A nanobody against an Endozoicomonas helicase

The starting design was a nanobody (VHH) that lay against a mostly helical surface of an Endozoicomonas helicase. Reported structures and effects on binding all came from computation, not experiment.

Target sequence: MKFRMLLWILGQMMKRASKKSAAFQKTLKDQNLTFQLSSKDGVARHFVVKDEKVYPKSGTTSEPTFELSFSSAKKGFEILTAKKSQVAFMKGVQEKDIIASGDLSKIMWFQSMTAAMKR

Starting binder sequence: QVQLQESGGGLVQAGGSLRLSCKASGIALRNPVTTWYRQAPGKERELVALIWPNGNTDTVDSVKGRFTISRDNVQNTVYLEMNNLKPEDTAVYYCNAYDFTSRKGYWGQGTQVTVSS

Structure prediction before any mutation:
Amino acid sequence: MKFRMLLWILGQMMKRASKKSAAFQKTLKDQNLTFQLSSKDGVARHFVVKDEKVYPKSGTTSEPTFELSFSSAKKGFEILTAKKSQVAFMKGVQEKDIIASGDLSKIMWFQSMTAAMKR
Amino acid sequence: QVQLQESGGGLVQAGGSLRLSCKASGIALRNPVTTWYRQAPGKERELVALIWPNGNTDTVDSVKGRFTISRDNVQNTVYLEMNNLKPEDTAVYYCNAYDFTSRKGYWGQGTQVTVSS
């Protein structure tokens, strides 16, 4: 339940930041992609990024540009809310608590976008 | 064939400094995320510091302000500068490179750092 709520909240925060935050708006420039955040225990949302806007969507999509799949909703919540987000992310990848798939060149964009959002 | 070779470890007194090097062949370290880990006897391996391809870095709180990670793309080497060393920093230090494109992580064999009081 916490992770499902967090993904919804992140979607709302991204929509707000796209209107209010210059740092976040800069990360959306020239981006046209869909990313998916999910957990093995069945929580999922995907996010369409186009025209310098973010459109959060419930559930999965069949062809996301990239996906981050967390080993559980609990792990997804812990990693996405960690203070040292870069450390938590890479620890999660190394320990296979996060499986990344798709166009992984966009992982750098994702790191920049989330850092801009947490400001 | 990717190889990572750590060097620069050794015995040092508390308060001292060391610089670890992780030299790579078969992979350009400007492309993966490079991470230093350490493992003390009887403990689990723990992440210490990381550097992203774009140069962004992060460190765990226990070494913040004392350890600095950096990369030299010409020498294809990542460094860990360790200052104000403490006995609790004693461990085998490992270099890891994680390549998102291949989804593979590569490990060096480690270098021993021993900090005496």

Numbering is sequential along each chain rather than by an antibody scheme. The binder's Trp52 (CDR2) and Phe100 (CDR3) rested on a hydrophobic patch that included target Phe89, Met90 and Ile107, while its Asp58 (CDR2) formed a salt bridge with target Lys84. Framework residues touched target Val87 and Gln94. Each round edited the best design so far, called the template.

Round 1. In the Leu50 to Val variant, predicted recognition of the target equalled that of the template, which was retained. The shorter CDR2 side chain still touched target Gln86 and Val87 but no longer reached Met90. Binder Leu47 picked up that methionine, perhaps offsetting the loss.

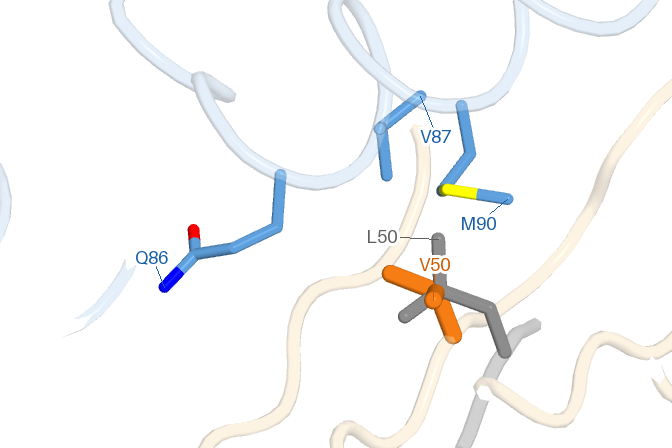
Leu50 to Val beside target Gln86, Val87 and Met90, with the old side chain gray, the new one orange and target residues blue. These views use one predicted model apiece and draw its polar contacts as dashes; some don't hold up in repeat predictions, and the text doesn't count them.

Round 2. Introducing Leu50 to Val and Asn56 to Ser raised predicted affinity, and both entered the template. In CDR2, Asn56 had only grazed target Gln86 and Gln111, whereas Ser56 hydrogen-bonded to Gln111. Since Val50 alone had been neutral, the gain probably came from the serine, whose short side chain may place its hydroxyl well against the glutamine amide.

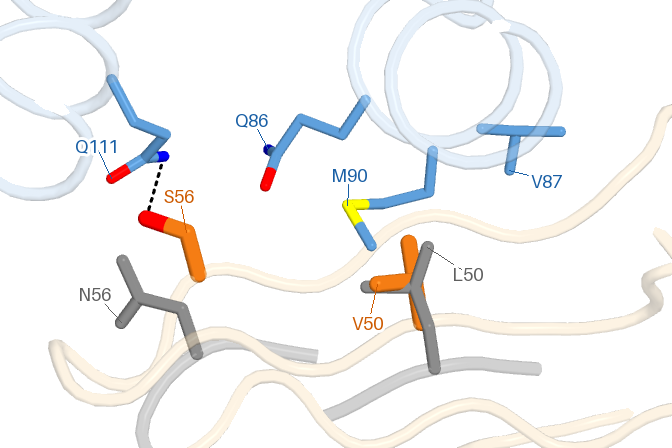
Leu50 to Val and Asn56 to Ser, with target Gln86, Val87, Met90 and Gln111.

Round 3. Phe100 to Tyr sent computed binding far below the template's and was dropped. The ring kept target Ile107 and Met108 but lost Met90 and Val93. The added hydroxyl was probably hard to accommodate among these nonpolar side chains.

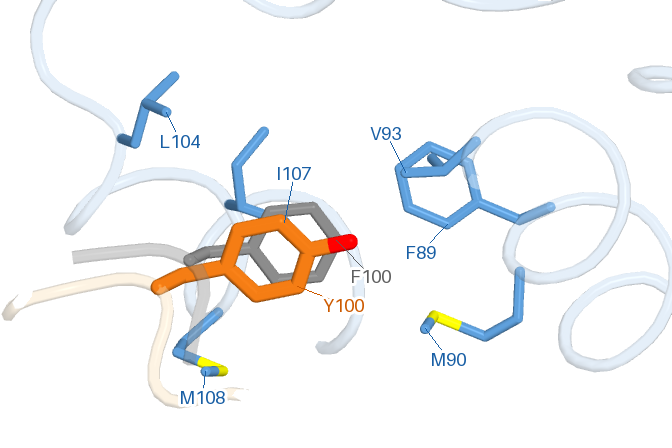
Phe100 to Tyr among target Phe89, Met90, Val93, Leu104, Ile107 and Met108.

Round 4. Thr57 to Leu gave a binder predicted to be on par with the template, which stayed. This CDR2 threonine had only brushed target Gln86, and leucine found no lasting partner. Neighboring Asp58 lost some contact with target Gln86 and Val87, at no evident cost.

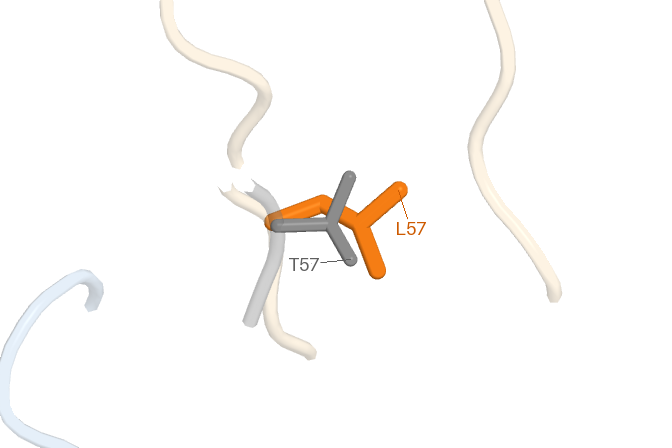
Thr57 to Leu, with no target residue near enough to draw.

Round 5. Lys104 to Arg was predicted to be neutral for binding and was not kept. Neither side chain at this CDR3 position engaged the target consistently, and the positive charge was conserved.

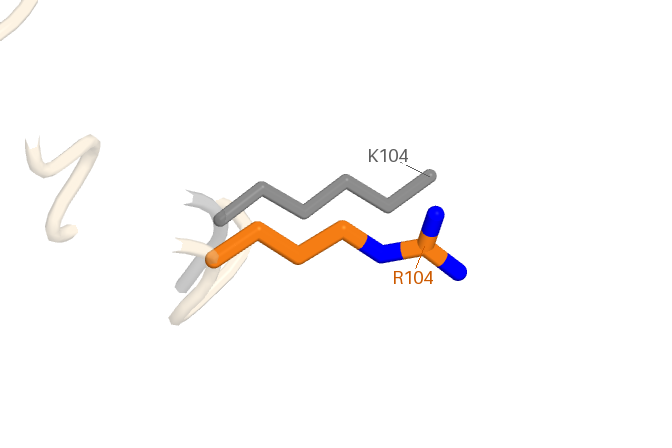
Lys104 to Arg, with no target residue within drawing range.

Round 6. Modelled affinity following Thr57 to His and Phe100 to Leu turned out lower, and the pair was discarded. His57 remained at the margin of target Gln86. Leu100 held target Ile107 but gave up Met90, Val93 and Met108, and binder Trp52 lost its hydrogen bond to target Gln86. Removing the ring was the likelier cause, although neither edit was tested alone.

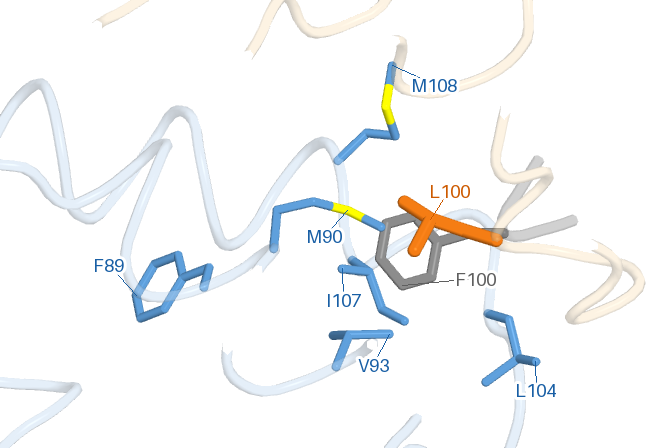
Phe100 to Leu, with target Phe89, Met90, Val93, Leu104, Ile107 and Met108.

Round 7. With Asp58 to Gln and Phe100 to Ile, predicted recognition was far poorer than in the template, which was retained. Uncharged Gln58 preserved hydrogen bonds to the backbone of target Ser85, Gln86 and Val87 but lost the salt bridge to Lys84. Ile100 touched target Ala100, Leu104 and Ile107, leaving Met90, Val93 and Met108. Binder Asn54 and Ser56 also let go of target Gln111. The two edits' effects could not be separated.

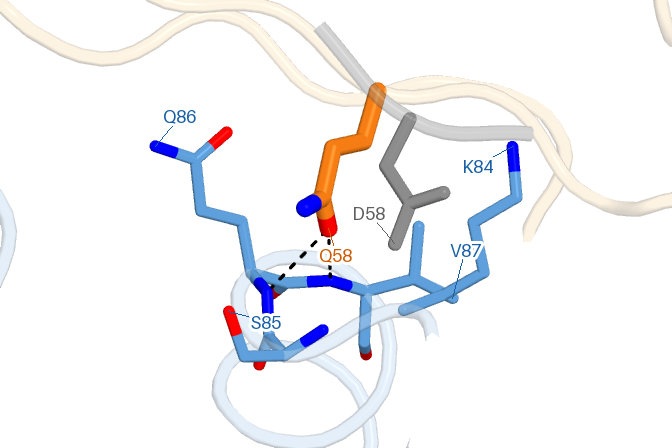
Asp58 to Gln beside target Lys84, Ser85, Gln86 and Val87.

Round 8. Introducing Asp58 to Glu raised predicted affinity, and the variant became the template. Glu58 kept the hydrogen bonds to the backbone of target Ser85, Gln86 and Val87, where a helix begins and exposed amide groups typically suit a carboxylate. The salt bridge with target Lys84 passed to binder Asp61, and framework Trp107 gained contact with target Gln94. The longer side chain may have let one acid cap the helix while another paired with the lysine.

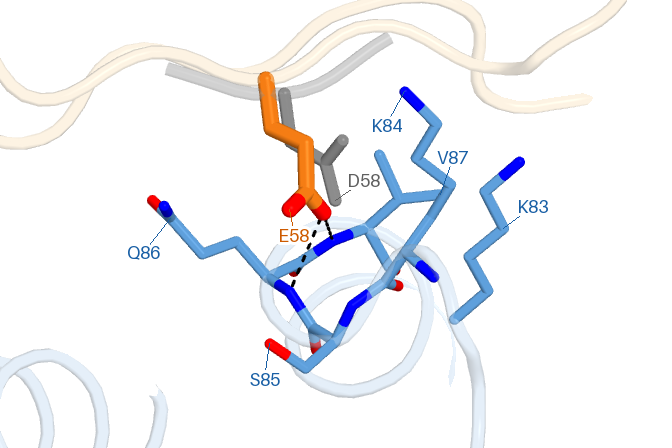
Asp58 to Glu beside target Lys83, Lys84, Ser85, Gln86 and Val87.

Round 9. Trp52 to Gln with Phe100 to Ile brought computed binding far down, and neither was kept. Gln52 still hydrogen-bonded to target Gln86 but lacked the indole's packing against Phe89, Met90, Ile107, Met108 and Gln111. Ile100 retained only target Ile107. Losing both rings probably left the hydrophobic patch poorly covered, though each edit's share was unknown.

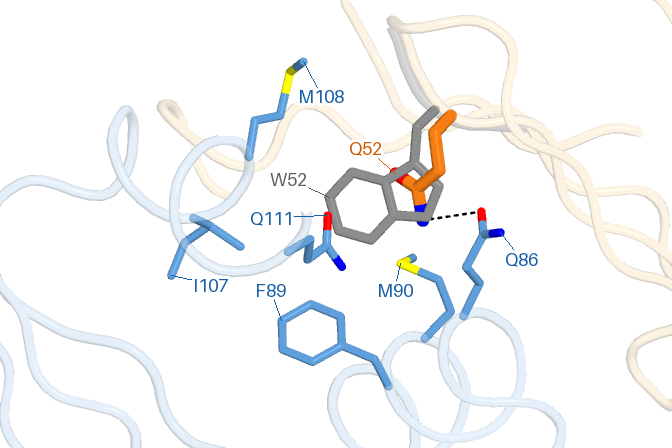
Trp52 to Gln, with target Gln86, Phe89, Met90, Ile107, Met108 and Gln111.

Round 10. Tyr98 to Arg gave a binder predicted to be better than the template, which it replaced. Like the tyrosine, this CDR3 arginine lay against target Met90 and Val93, but it added a hydrogen bond to Gln94. Its aliphatic stem and polar tip appeared to suit the boundary between nonpolar and polar surface. Binder Val33 also gained contact with target Met108.

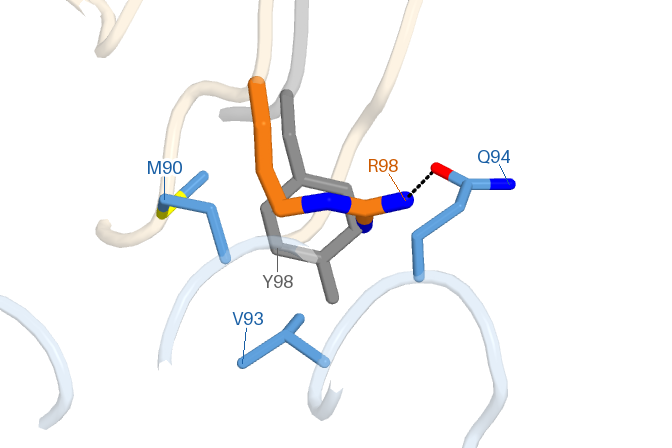
Tyr98 to Arg beside target Met90, Val93 and Gln94.

Round 11. Phe100 to Gly was predicted to be highly detrimental to binding and was dropped. The ring had spanned target Phe89, Met90, Val93, Leu104, Ile107 and Met108. Glycine offered no side chain to cover them and may have loosened CDR3, but the variant could not be placed reliably on the target.

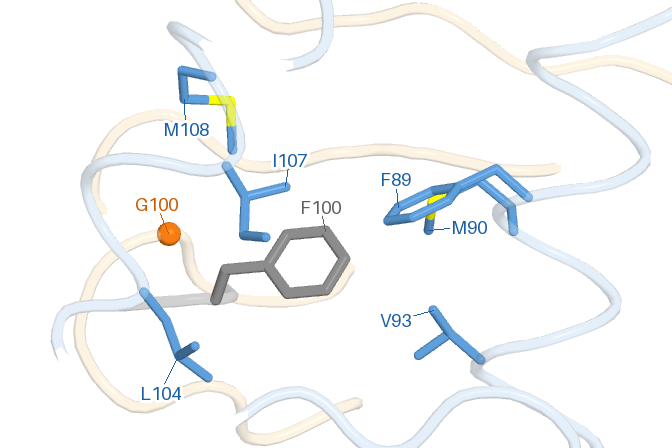
Phe100 to Gly laid onto the earlier design's pose, with target Phe89, Met90, Val93, Leu104, Ile107 and Met108.

Round 12. Modelled affinity following Phe100 to Met turned out much lower, leaving the template unchanged. Methionine reached only target Ile107, and binder Arg98 lost its contact with target Met90. Hydrophobicity alone seemed insufficient here without the flat, rigid shape of a phenyl ring.

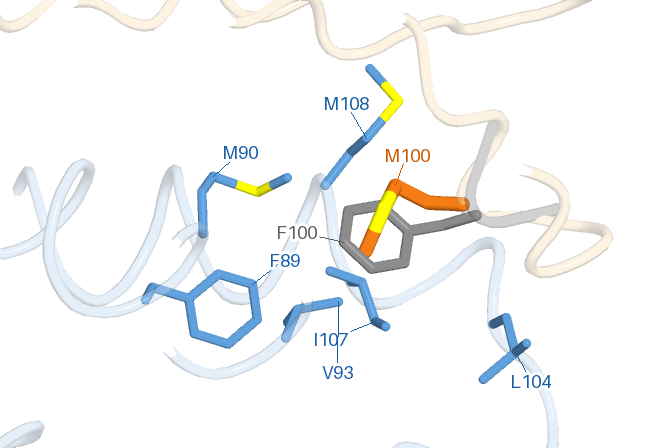
Phe100 to Met among target Phe89, Met90, Val93, Leu104, Ile107 and Met108.

Round 13. In the variant carrying Val50 to Ser and Ser56 to Thr, predicted recognition was poorer, so the template stayed. Ser50 only skimmed target Gln86, against which valine had packed. Thr56 kept a hydrogen bond to target Gln86 but lost the one to Gln111, and binder Trp52 lost its bond to target Gln86. Reduced packing at 50, the extra methyl at 56, or both could have been responsible.

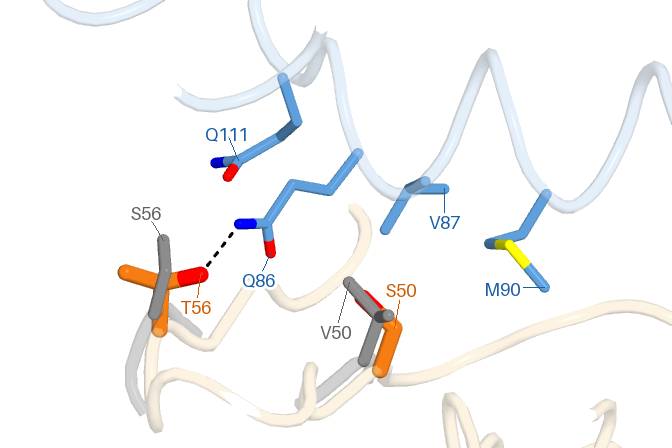
Val50 to Ser and Ser56 to Thr, with target Gln86, Val87, Met90 and Gln111.

Round 14. Introducing Val50 to Ile lowered predicted affinity, and valine was retained. Isoleucine reached target Val87 and Met90 as well as Gln86, while binder Thr35 lost its contact with target Met90. The contacts did not readily explain the decline, and size alone seemed an unlikely cause, since leucine had earlier matched valine.

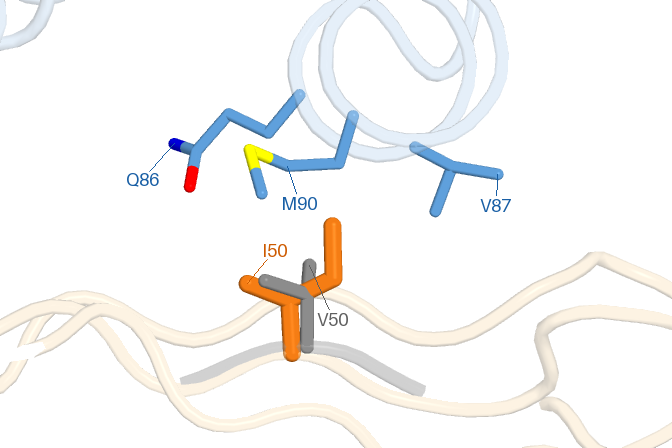
Val50 to Ile beside target Gln86, Val87 and Met90.

Round 15. Arg103 to Leu brought computed binding down and was not kept. Both CDR3 side chains rested on target Leu104, but leucine did not reproduce arginine's hydrogen bond to the backbone of Gly102. Binder Phe100 also lost contact with target Leu104, suggesting that the arginine helped seat the loop.

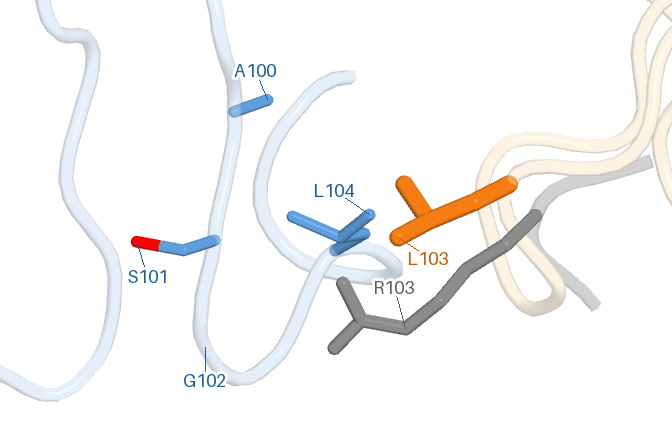
Arg103 to Leu beside target Ala100, Ser101, Gly102 and Leu104.

Round 16. Glu58 to Tyr gave a binder predicted to be far poorer than the template, and it was discarded. No dependable bound arrangement emerged. A bulky, uncharged ring was probably unable to replace the carboxylate against the backbone of target Ser85, Gln86 and Val87.

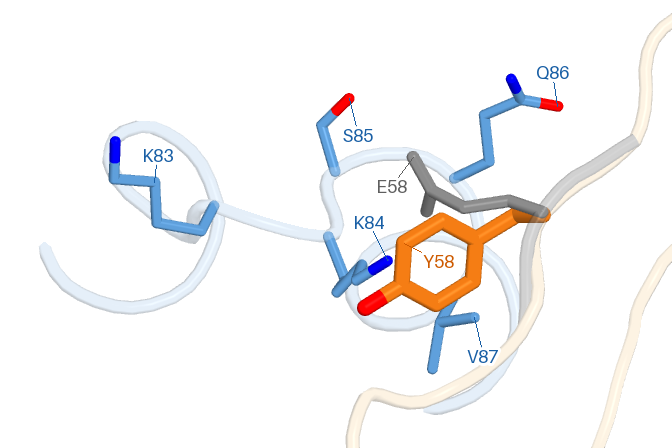
Glu58 to Tyr laid onto the earlier design's pose, with target Lys83, Lys84, Ser85, Gln86 and Val87.

The best design was that of round 10, carrying Leu50 to Val, Asn56 to Ser, Asp58 to Glu and Tyr98 to Arg. Its interface was modelled with confidence, and its predicted binding was far better than that of the starting design.

Final binder sequence: QVQLQESGGGLVQAGGSLRLSCKASGIALRNPVTTWYRQAPGKERELVAVIWPNGSTETVDSVKGRFTISRDNVQNTVYLEMNNLKPEDTAVYYCNARDFTSRKGYWGQGTQVTVSS

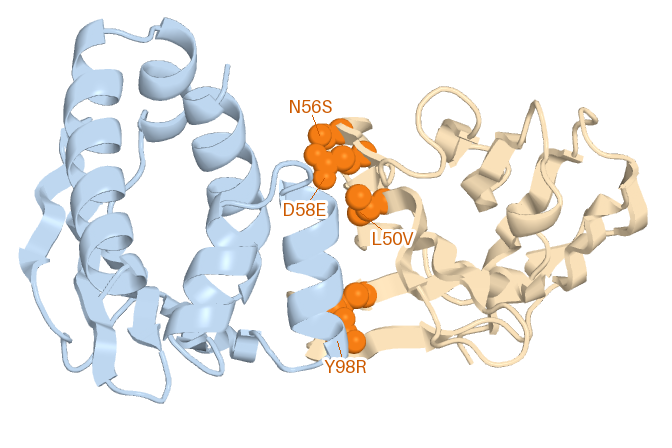
The final complex, with the target pale blue, the binder pale orange and side chains differing from the start as orange spheres.

For this target, the predictions favored an aromatic core surrounded by well-placed polar groups. Binder Phe100 and Trp52 covered the hydrophobic patch around target Phe89, Met90, Ile107 and Met108. Every variant lacking Phe100 fared worse, whereas Trp52 was replaced only alongside another edit. Around this core, the preferred binder residues were Glu58 at the helix start near target Ser85, Asp61 opposite target Lys84, a small Ser56 by target Gln111, Arg98 reaching target Gln94 and Arg103 bonding to the target backbone.

Binder position 50 accepted valine or leucine, and positions 57 and 104 tolerated leucine and arginine, respectively, without benefit. The predictions argued against tyrosine, methionine or glycine at 100, tyrosine at 58, isoleucine at 50, leucine at 103, and Ser50 combined with Thr56.